Q: What surface does this antibody Fv cover on its target, a contact-dependent growth inhibition system immunity protein from an unclassified Jatrophihabitans?

Target: MKDFKALENLLAGYLHEDWRDEYESAWSAIRDFALSEPTHAPALGAEVHDLLERFSDEDDAVVAQFLTSDLGLGYAAEADGWGSYREWLLAVADQVDELLRGQPPEPPDRPRSGSAQV

Starting Fv: VH: EVQLVQSGPEVKKPGASIKVSCRASGYTSKRDYITWVRQAPGQGLEWMGWIKLQSGNTNSAQKFQGRVTMTTDTSTSTAYMEVRSLRSDDTAVYYCARSRRGMKDPGGFEYWGQGTLVTVSS VL: DIVMTQSPLSLPVTLGQPASISCRSSRGLKDWAGITGLNWFQQRPGQSPRRLIHNASKRDSGVPDRFSGSGSRTDFTLKISRVEAEDVGVYYCMQDFGPTHTFGQGTKVEIK

Here is the predicted structure of the unmutated complex.
């Protein structure tokens, strides 16, 4: 568990079982995490890559189970049309990095940001 | 009704420190944060930083890093902002403001304190 | 930090006429969630600031409908459709796109 403290903070703290009571979309929750967690948010990208390397030989269902059972995720990426939890995690890491840089990201033309899929 | 009540005005000498309090009445949420803003006489608004009321997490403008400390007391729903090594150009009205992030209808959740005048003079 | 530039800095207006204030950011303010981190504040003489507009165009609760916000990416506008005497004060744009926030310089609105 201590290997993924930033990811756990996001998942259990912001995308927990009842996240829809607090946030308009999953991306709104991720944005609040990125802007509110000065210690955890910068570490998220590295943790996502470490997790995906550790589980590189596993089916996506094993990744999903680890995220929900061990890290407290209450968000269902497959219900929002993501092809895998791996793909979703990489998109989350990318968004957090762009928010932290305070740079003008190119807005995505696609609805894969999570805001339309909650 | 949410109210933000700040500590009263103060006069300080250069080199001293000042700690301004901001008590938020009413319900608080883990999404609530207090923003500190100052306004020197005749000047515009200057953002100093924010603090999350329940976690104590902070962020501040680079100009103030190293000189400003923001803290909370969750038992009293009070935020504090301390400026050390005061200079005459720190003379300003210091405001706190409360808001929430990520809400469905954030339009009714921005509240401001009355302001605290801090005068720094020798 | 993201720089916010307002124009004009002083805006004398005639009662009942429209007024328009511009704000430009040094970077785009729209995030992946589709939220534009651009806000407008009013400060009447002797009062604390009050938020009028959030998310570039969304009016805060209790703000009269003569106030409207518009714009995209880096160029934003606050409009007052018919200026009233109570609209005298200083107006600020502010970005909360990133973890640090920035105000514009302010626009002082006065009745001619």
């Amino acid at each position: 568990m201590k290997d993924f403290k930033a990811l756990e903070n996001l998942l259990a703290g912001y995308l927990h079982e009842d996240w829809r009571d607090e946030y308009e979309s999953a991306w709104s929750a991720i944005r609040d995490f990125a802007l509110s967690e000065p210690t955890h948010a910068p570490a998220l990208g590295a943790e996502v890559h470490d997790l995906l390397e550790r589980f590189s030989d596993e089916d996506d269902a094993v990744v999903a189970q680890f995220l929900t059972s061990d890290l407290g995720l209450g968000y269902a990426a497959e219900a929002d049309g993501w092809g895998s939890y791996r793909e979703w995690l990489l998109a989350v890491a990318d968004q957090v990095d762009e928010l932290l840089r305070g740079q003008p990201p190119e807005p995505p033309d696609r609805p894969r940001s999570g805001s339309a899929q909650v | 009704e949410v109210q933000l009540v700040q500590s009263g005005p103060e006069v300080k000498k250069p080199g001293a420190s000042i700690k301004v309090s901001c008590r938020a009445s009413g319900y608080t949420s883990k999404r609530d944060y207090i923003t500190w803003v100052r306004q020197a006489p005749g000047q515009g608004l200057e953002w100093m930083g924010w603090i999350k009321l329940q976690s104590g997490n902070t962020n501040s403008a680079q100009k103030f890093q190293g000189r400003v400390t923001m803290t909370t007391d969750t038992s009293t729903s009070t935020a504090y902002m301390e400026v050390r090594s005061l200079r005459s150009d720190d003379t300003a009205v210091y405001y706190c403001a409360r808001s929430r992030r990520g809400m469905k209808d954030p339009g009714g959740f921005e509240y401001w304190g009355q302001g605290t005048l801090v005068t720094v003079s020798s | 930090d993201i720089v916010m530039t307002q124009s004009p800095l002083s805006l004398p207006v005639t009662l009942g006429q429209p007024a328009s204030i511009s704000c430009r950011s040094s970077r785009g303010l729209k995030d992946w969630a589709g939220i534009t981190g651009l806000n407008w504040f009013q400060q009447r003489p002797g009062q604390s600031p009050r938020r009028l507009i959030h998310n570039a165009s969304k009016r805060d609760s209790g703000v009269p409908d003569r106030f409207s916000g518009s714009g995209s990416r880096t160029d934003f506008t606050l409009k007052i459709s018919r200026v009233e005497a109570e609209d005298v004060g200083v107006y600020y744009c502010m970005q909360d796109f990133g973890p640090t926030h920035t105000f514009g310089q302010g626009t002082k609105v006065e009745i001619k």

A: It covers a helical face and the adjoining loops, from around Glu22 through Arg31 and Ser36, and from Gln95 into a proline-rich tail. All structures and binding outcomes here are computational estimates, with none measured. Antibody residues carry H: or L: and are numbered sequentially along each chain; unprefixed residues are the target's.

Q: What does L:Gly98→Tyr do in CDR-L3?

A: It scores below the starting design. The glycine only grazes Leu35 and Leu99, and with tyrosine the complex cannot be placed reliably. The ring may be too bulky here. The starting design remains the current lead.

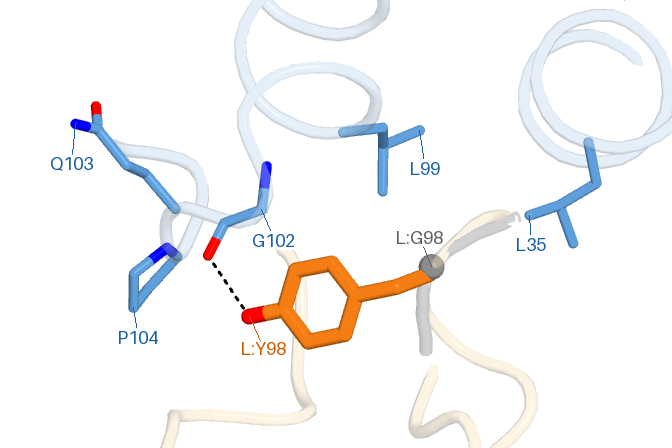
L:Gly98→Tyr near Leu35 and Leu99, with the old side chain gray, the new one orange and target residues blue. In every panel, a dashed line is a polar contact in that particular model; a bond that most other predictions lack is treated as absent in the text.

Q: And L:Trp32→Phe, in CDR-L1?

A: This is expected to be a much stronger binder and becomes the current lead. Tryptophan lies against Gln95, Glu98 and Pro108, hydrogen-bonding to Glu98. Phenylalanine gives up that bond but nestles among Trp27, Ile30, Arg31, Gln95 and Leu99. The smaller ring seems to fit a largely hydrophobic pocket that tryptophan misses.

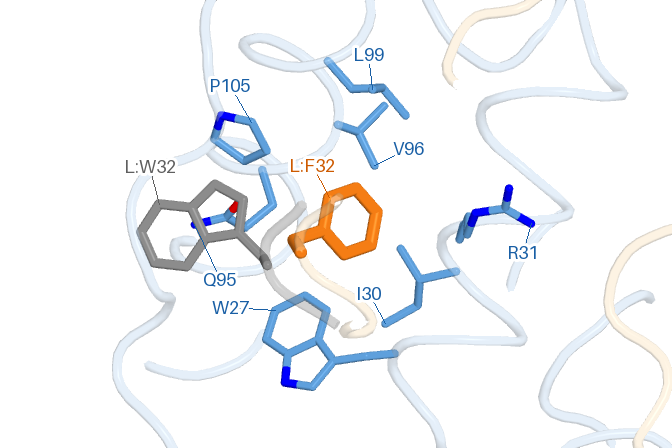
L:Trp32→Phe with Trp27, Ile30, Arg31, Gln95 and Leu99.

Q: How does a step combining H:Arg100→Asp and H:Gly102→Ser in CDR-H3 fare?

A: The pair is computed to be favorable, and both carry forward. Neither residue at H:100 holds a target contact, and serine merely brushes Glu22, where glycine brushes Glu22 and Tyr23. Elsewhere, H:Lys30 gains a salt bridge to Glu22. The direct contacts explain little, and neither substitution can take the credit alone.

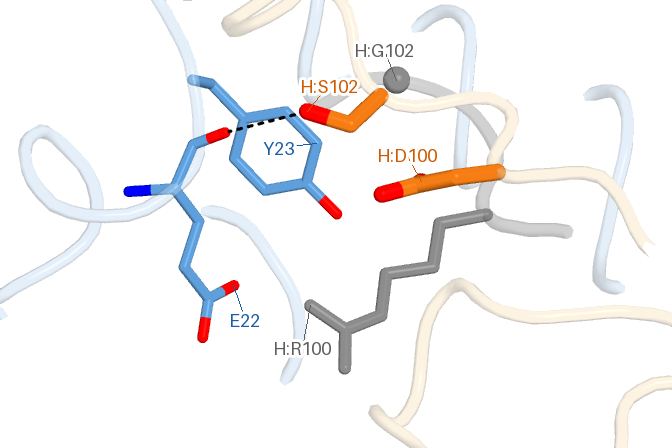
H:Arg100→Asp and H:Gly102→Ser with Glu22 and Tyr23.

Q: What about L:Gly98→Gln?

A: It scores above the current lead and replaces it. Where glycine just skims Leu35, glutamine hydrogen-bonds to the backbone of Leu99 and Arg101 and rests against Gln103. The pose shifts, and the H:Ser60 backbone gains a hydrogen bond to Glu106. A flexible amide probably suits the exposed backbone at this helix end better than tyrosine's rigid ring.

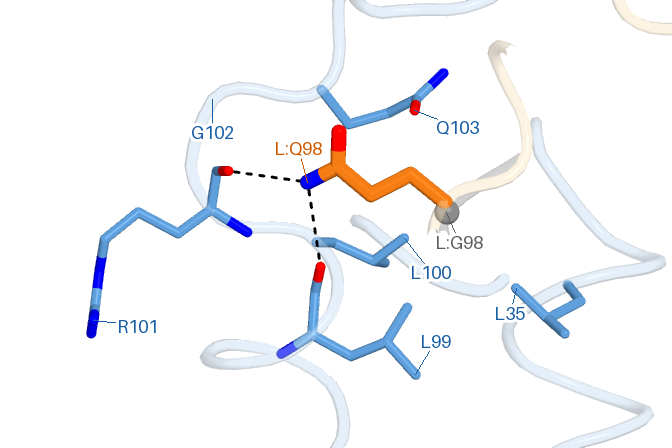
L:Gly98→Gln with Leu99, Arg101 and Gln103, the old binder laid onto the new pose.

Q: Suppose L:Ala33→Tyr comes with L:Gln98→Lys?

A: The result scores far below the current lead, and both are dropped. Alanine sits against Trp27 and Arg31 while glutamine holds the target's backbone, but the variant has no dependable binding arrangement. Crowding by tyrosine, loss of the amide, or both could be responsible.

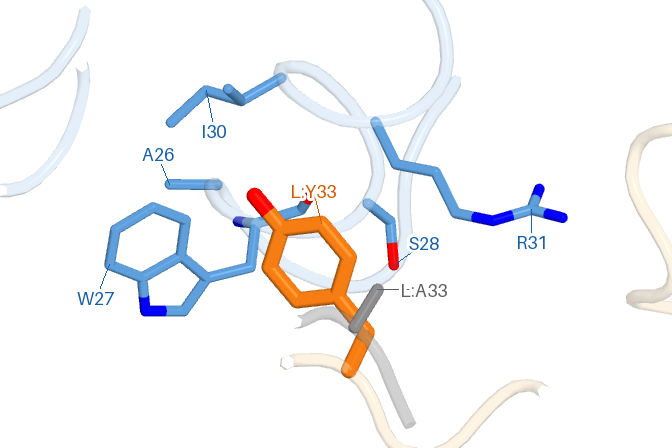
L:Ala33→Tyr near Trp27 and Arg31, the variant laid onto the earlier pose.

Q: What happens with H:Lys30→Gly in CDR-H1?

A: The prediction is essentially unchanged, so the current lead keeps lysine. Glycine loses the packing and salt bridge with Glu22, but neighboring H:Arg31 forms its own salt bridge to that residue, which may compensate.

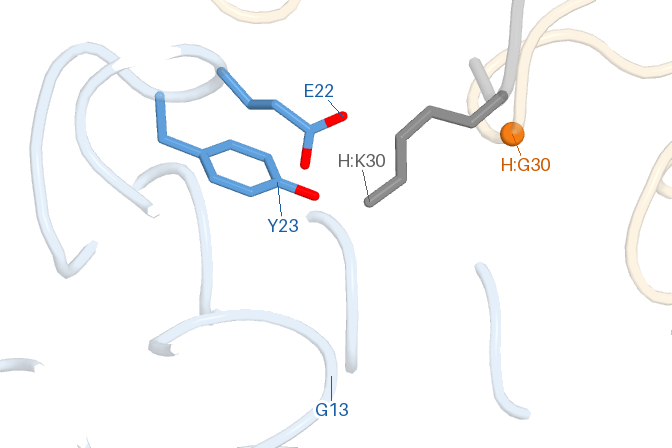
H:Lys30→Gly with Gly13, Glu22 and Tyr23.

Q: And H:Asn57→Tyr in CDR-H2, together with L:Asp31→Tyr in CDR-L1?

A: A much weaker binder is expected, so neither stays. The asparagine hydrogen-bonds to Glu37 and the Ser36 backbone, and the aspartate forms a salt bridge with Arg31. With both tyrosines, the model finds no convincing pose. Either large ring could disrupt a short-range polar pairing.

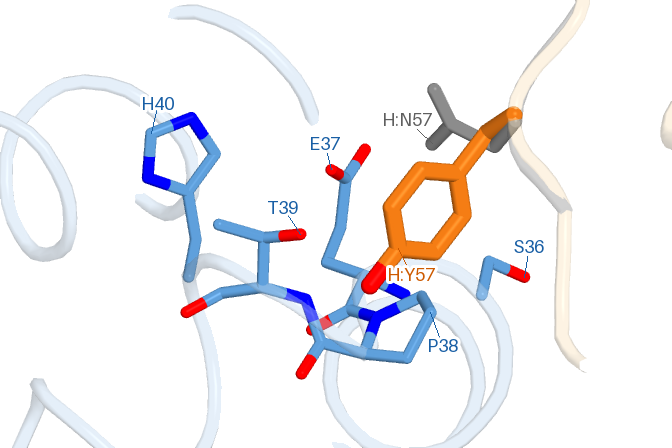
H:Asn57→Tyr near Ser36, Glu37 and Pro38, the variant laid onto the earlier pose.

Q: How do L:Asp31→Leu and L:Phe32→Ser do together?

A: They are computed to be strongly unfavorable and are set aside. Leucine meets Leu99 instead of pairing with Arg31. Of phenylalanine's pocket contacts, which in the current lead include Val96, serine retains only Trp27. The pose moves too. Both the lost charge and the underfilled pocket plausibly contribute.

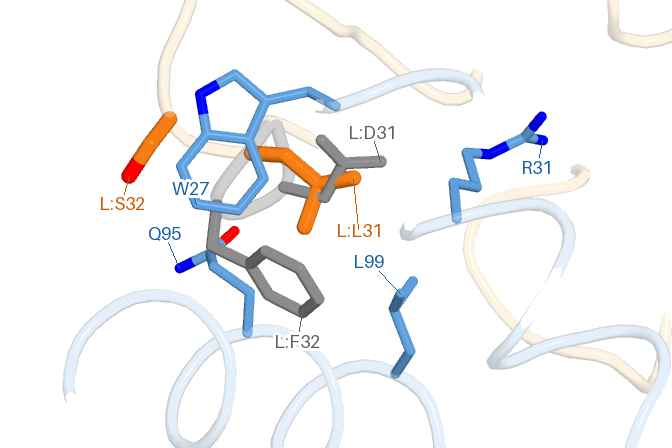
L:Asp31→Leu and L:Phe32→Ser with Trp27, Arg31, Gln95 and Leu99, the old binder laid onto the new pose.

Q: What comes of H:Arg31→Lys with L:Asp31→Gly?

A: This step scores far below the current lead, which stands. In a shifted pose, lysine trades arginine's hydrogen bond to the Glu22 backbone for one to the Gly13 backbone, and leans on Tyr14. Glycine only grazes Pro105. The L:Asp31 salt bridge to Arg31 disappears, as does that from H:Lys30 to Glu22, and new hydrogen bonds elsewhere apparently fail to compensate. The two substitutions' effects cannot be separated.

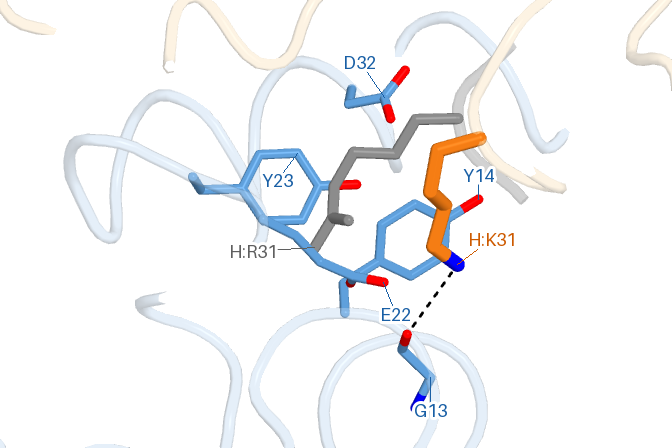
H:Arg31→Lys with Gly13, Tyr14 and Glu22, the old binder laid onto the new pose.

Q: And L:Phe32→Asn alongside L:Thr100→Val?

A: The combination is expected to bind far more weakly and is discarded. Phenylalanine fills its pocket and threonine hydrogen-bonds to Gln103 through both backbone and side chain, whereas the variant's placement is uncertain. Asparagine is polar for that pocket and valine lacks the hydroxyl, so either could matter.

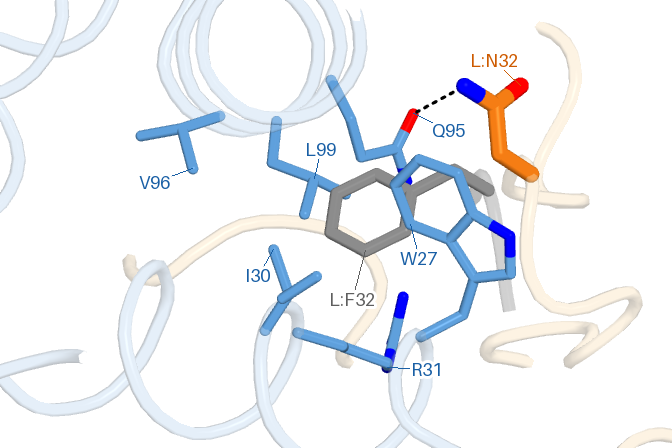
L:Phe32→Asn with Trp27, Ile30, Val96 and Leu99.

Q: What does L:Pro99→Ala do in CDR-L3?

A: It is computed to be highly unfavorable, so proline stays. Proline contacts Leu35, Leu100 and Gln103, while alanine reaches only Leu35. The pose shifts, losing the bond from H:Ser60 to Glu106. The ring likely supplies both nonpolar surface and a fixed loop shape.

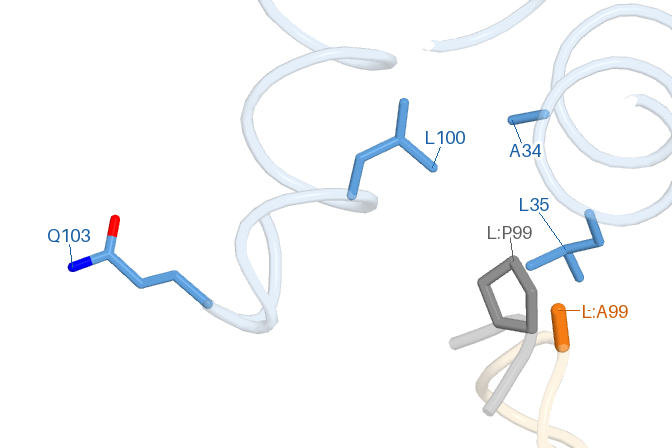
L:Pro99→Ala with Leu35, Leu100 and Gln103.

Q: What about H:Met103→Trp in CDR-H3?

A: It scores about level with the current lead and is not adopted. Methionine lies along Glu22, Tyr23 and Glu24; tryptophan keeps the latter two, and H:Arg101 picks up contact with Leu35. This spot seems to accept extra bulk without rewarding it.

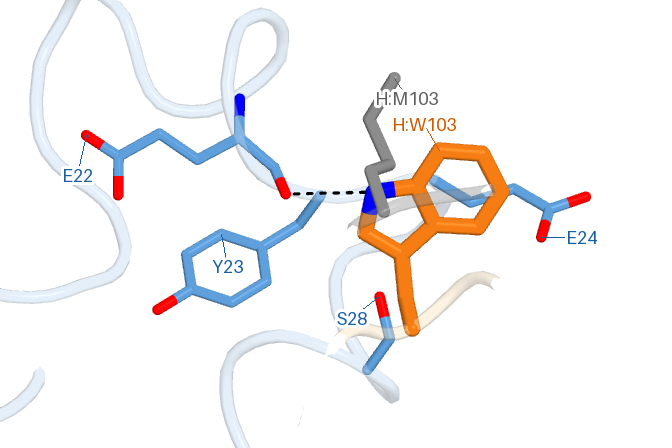
H:Met103→Trp with Glu22, Tyr23 and Glu24, the old binder laid onto the new pose.

Q: And L:Pro99→Ile?

A: The prediction is a far weaker binder, and proline again stays. Its fit against Leu35, Leu100 and Gln103 gives way to an unresolved pose. Taken with the alanine result, this suggests that proline's geometry matters beyond its hydrophobicity.

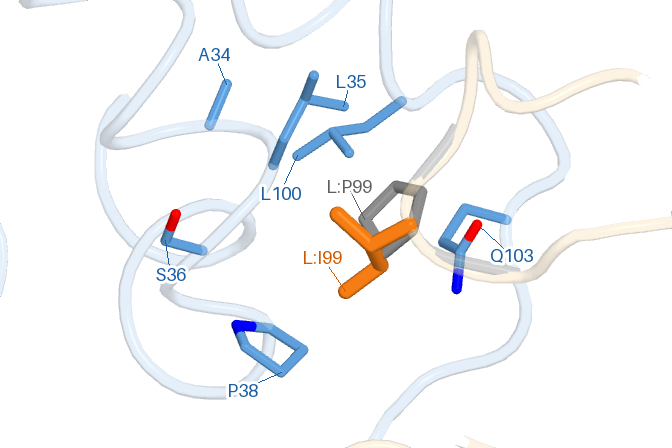
L:Pro99→Ile near Leu35, Leu100 and Gln103, the variant laid onto the earlier pose.

Q: How does L:Phe32→Glu fare?

A: It falls far below the current lead in score and is left behind. No trustworthy pose replaces phenylalanine's snug fit. Although Arg31 is nearby, burying a carboxylate among Trp27, Ile30, Val96 and Leu99 is probably costly.

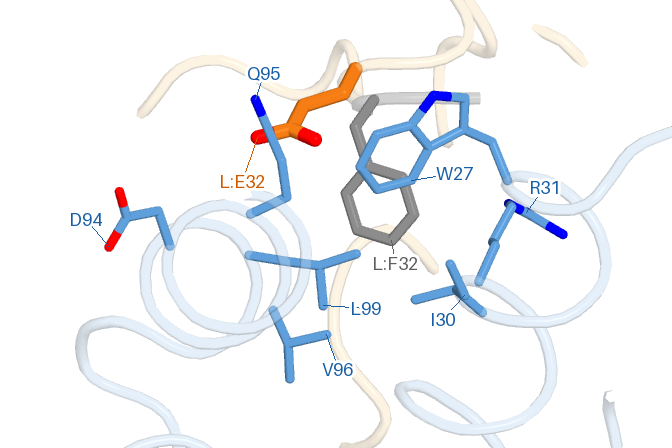
L:Phe32→Glu near Trp27, Ile30, Arg31 and Leu99, the variant laid onto the earlier pose.

Q: And L:Thr100→Pro?

A: This is computed to be very unfavorable, so threonine remains. Its hydrogen bonds to Gln103 give way to a complex that cannot be modelled with confidence. Proline has neither a hydroxyl nor a backbone NH, and it may also distort the loop.

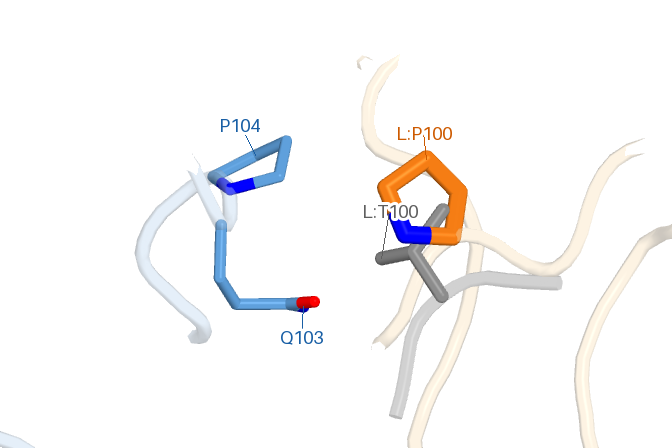
L:Thr100→Pro near Gln103 and Pro104, the variant laid onto the earlier pose.

Q: Which design is best overall?

A: The one carrying L:Trp32→Phe, H:Arg100→Asp, H:Gly102→Ser and L:Gly98→Gln. It is expected to be a much stronger binder than the starting Fv, and its interface is predicted with confidence.

Final Fv: VH: EVQLVQSGPEVKKPGASIKVSCRASGYTSKRDYITWVRQAPGQGLEWMGWIKLQSGNTNSAQKFQGRVTMTTDTSTSTAYMEVRSLRSDDTAVYYCARSDRSMKDPGGFEYWGQGTLVTVSS VL: DIVMTQSPLSLPVTLGQPASISCRSSRGLKDFAGITGLNWFQQRPGQSPRRLIHNASKRDSGVPDRFSGSGSRTDFTLKISRVEAEDVGVYYCMQDFQPTHTFGQGTKVEIK

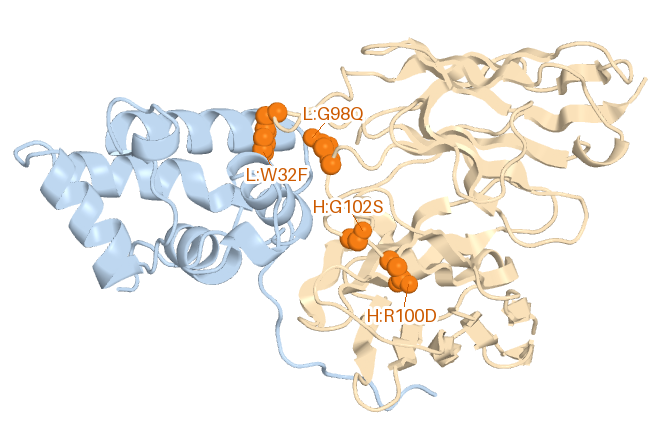
The final complex, with the target pale blue, the binder pale orange and side chains that differ from the start as orange spheres.

Q: So what does this target want from a binder?

A: The predictions favor phenylalanine at L:32, filling the pocket lined by Trp27, Ile30, Val96 and Leu99, over the larger tryptophan or a polar residue. In CDR-L3 they favor an amide at L:98 for the target's backbone, proline at L:99 against Leu35 and Leu100, and threonine at L:100 for Gln103.

They also support keeping L:Asp31 opposite Arg31, H:Asn57 by Ser36 and Glu37, a small L:Ala33 and H:Arg31 near Glu22, though these change only in paired substitutions. H:30 and H:103 appear more tolerant. The changes to avoid are a charge in the L:32 pocket, tyrosine at L:98, loss of proline at L:99 and proline at L:100.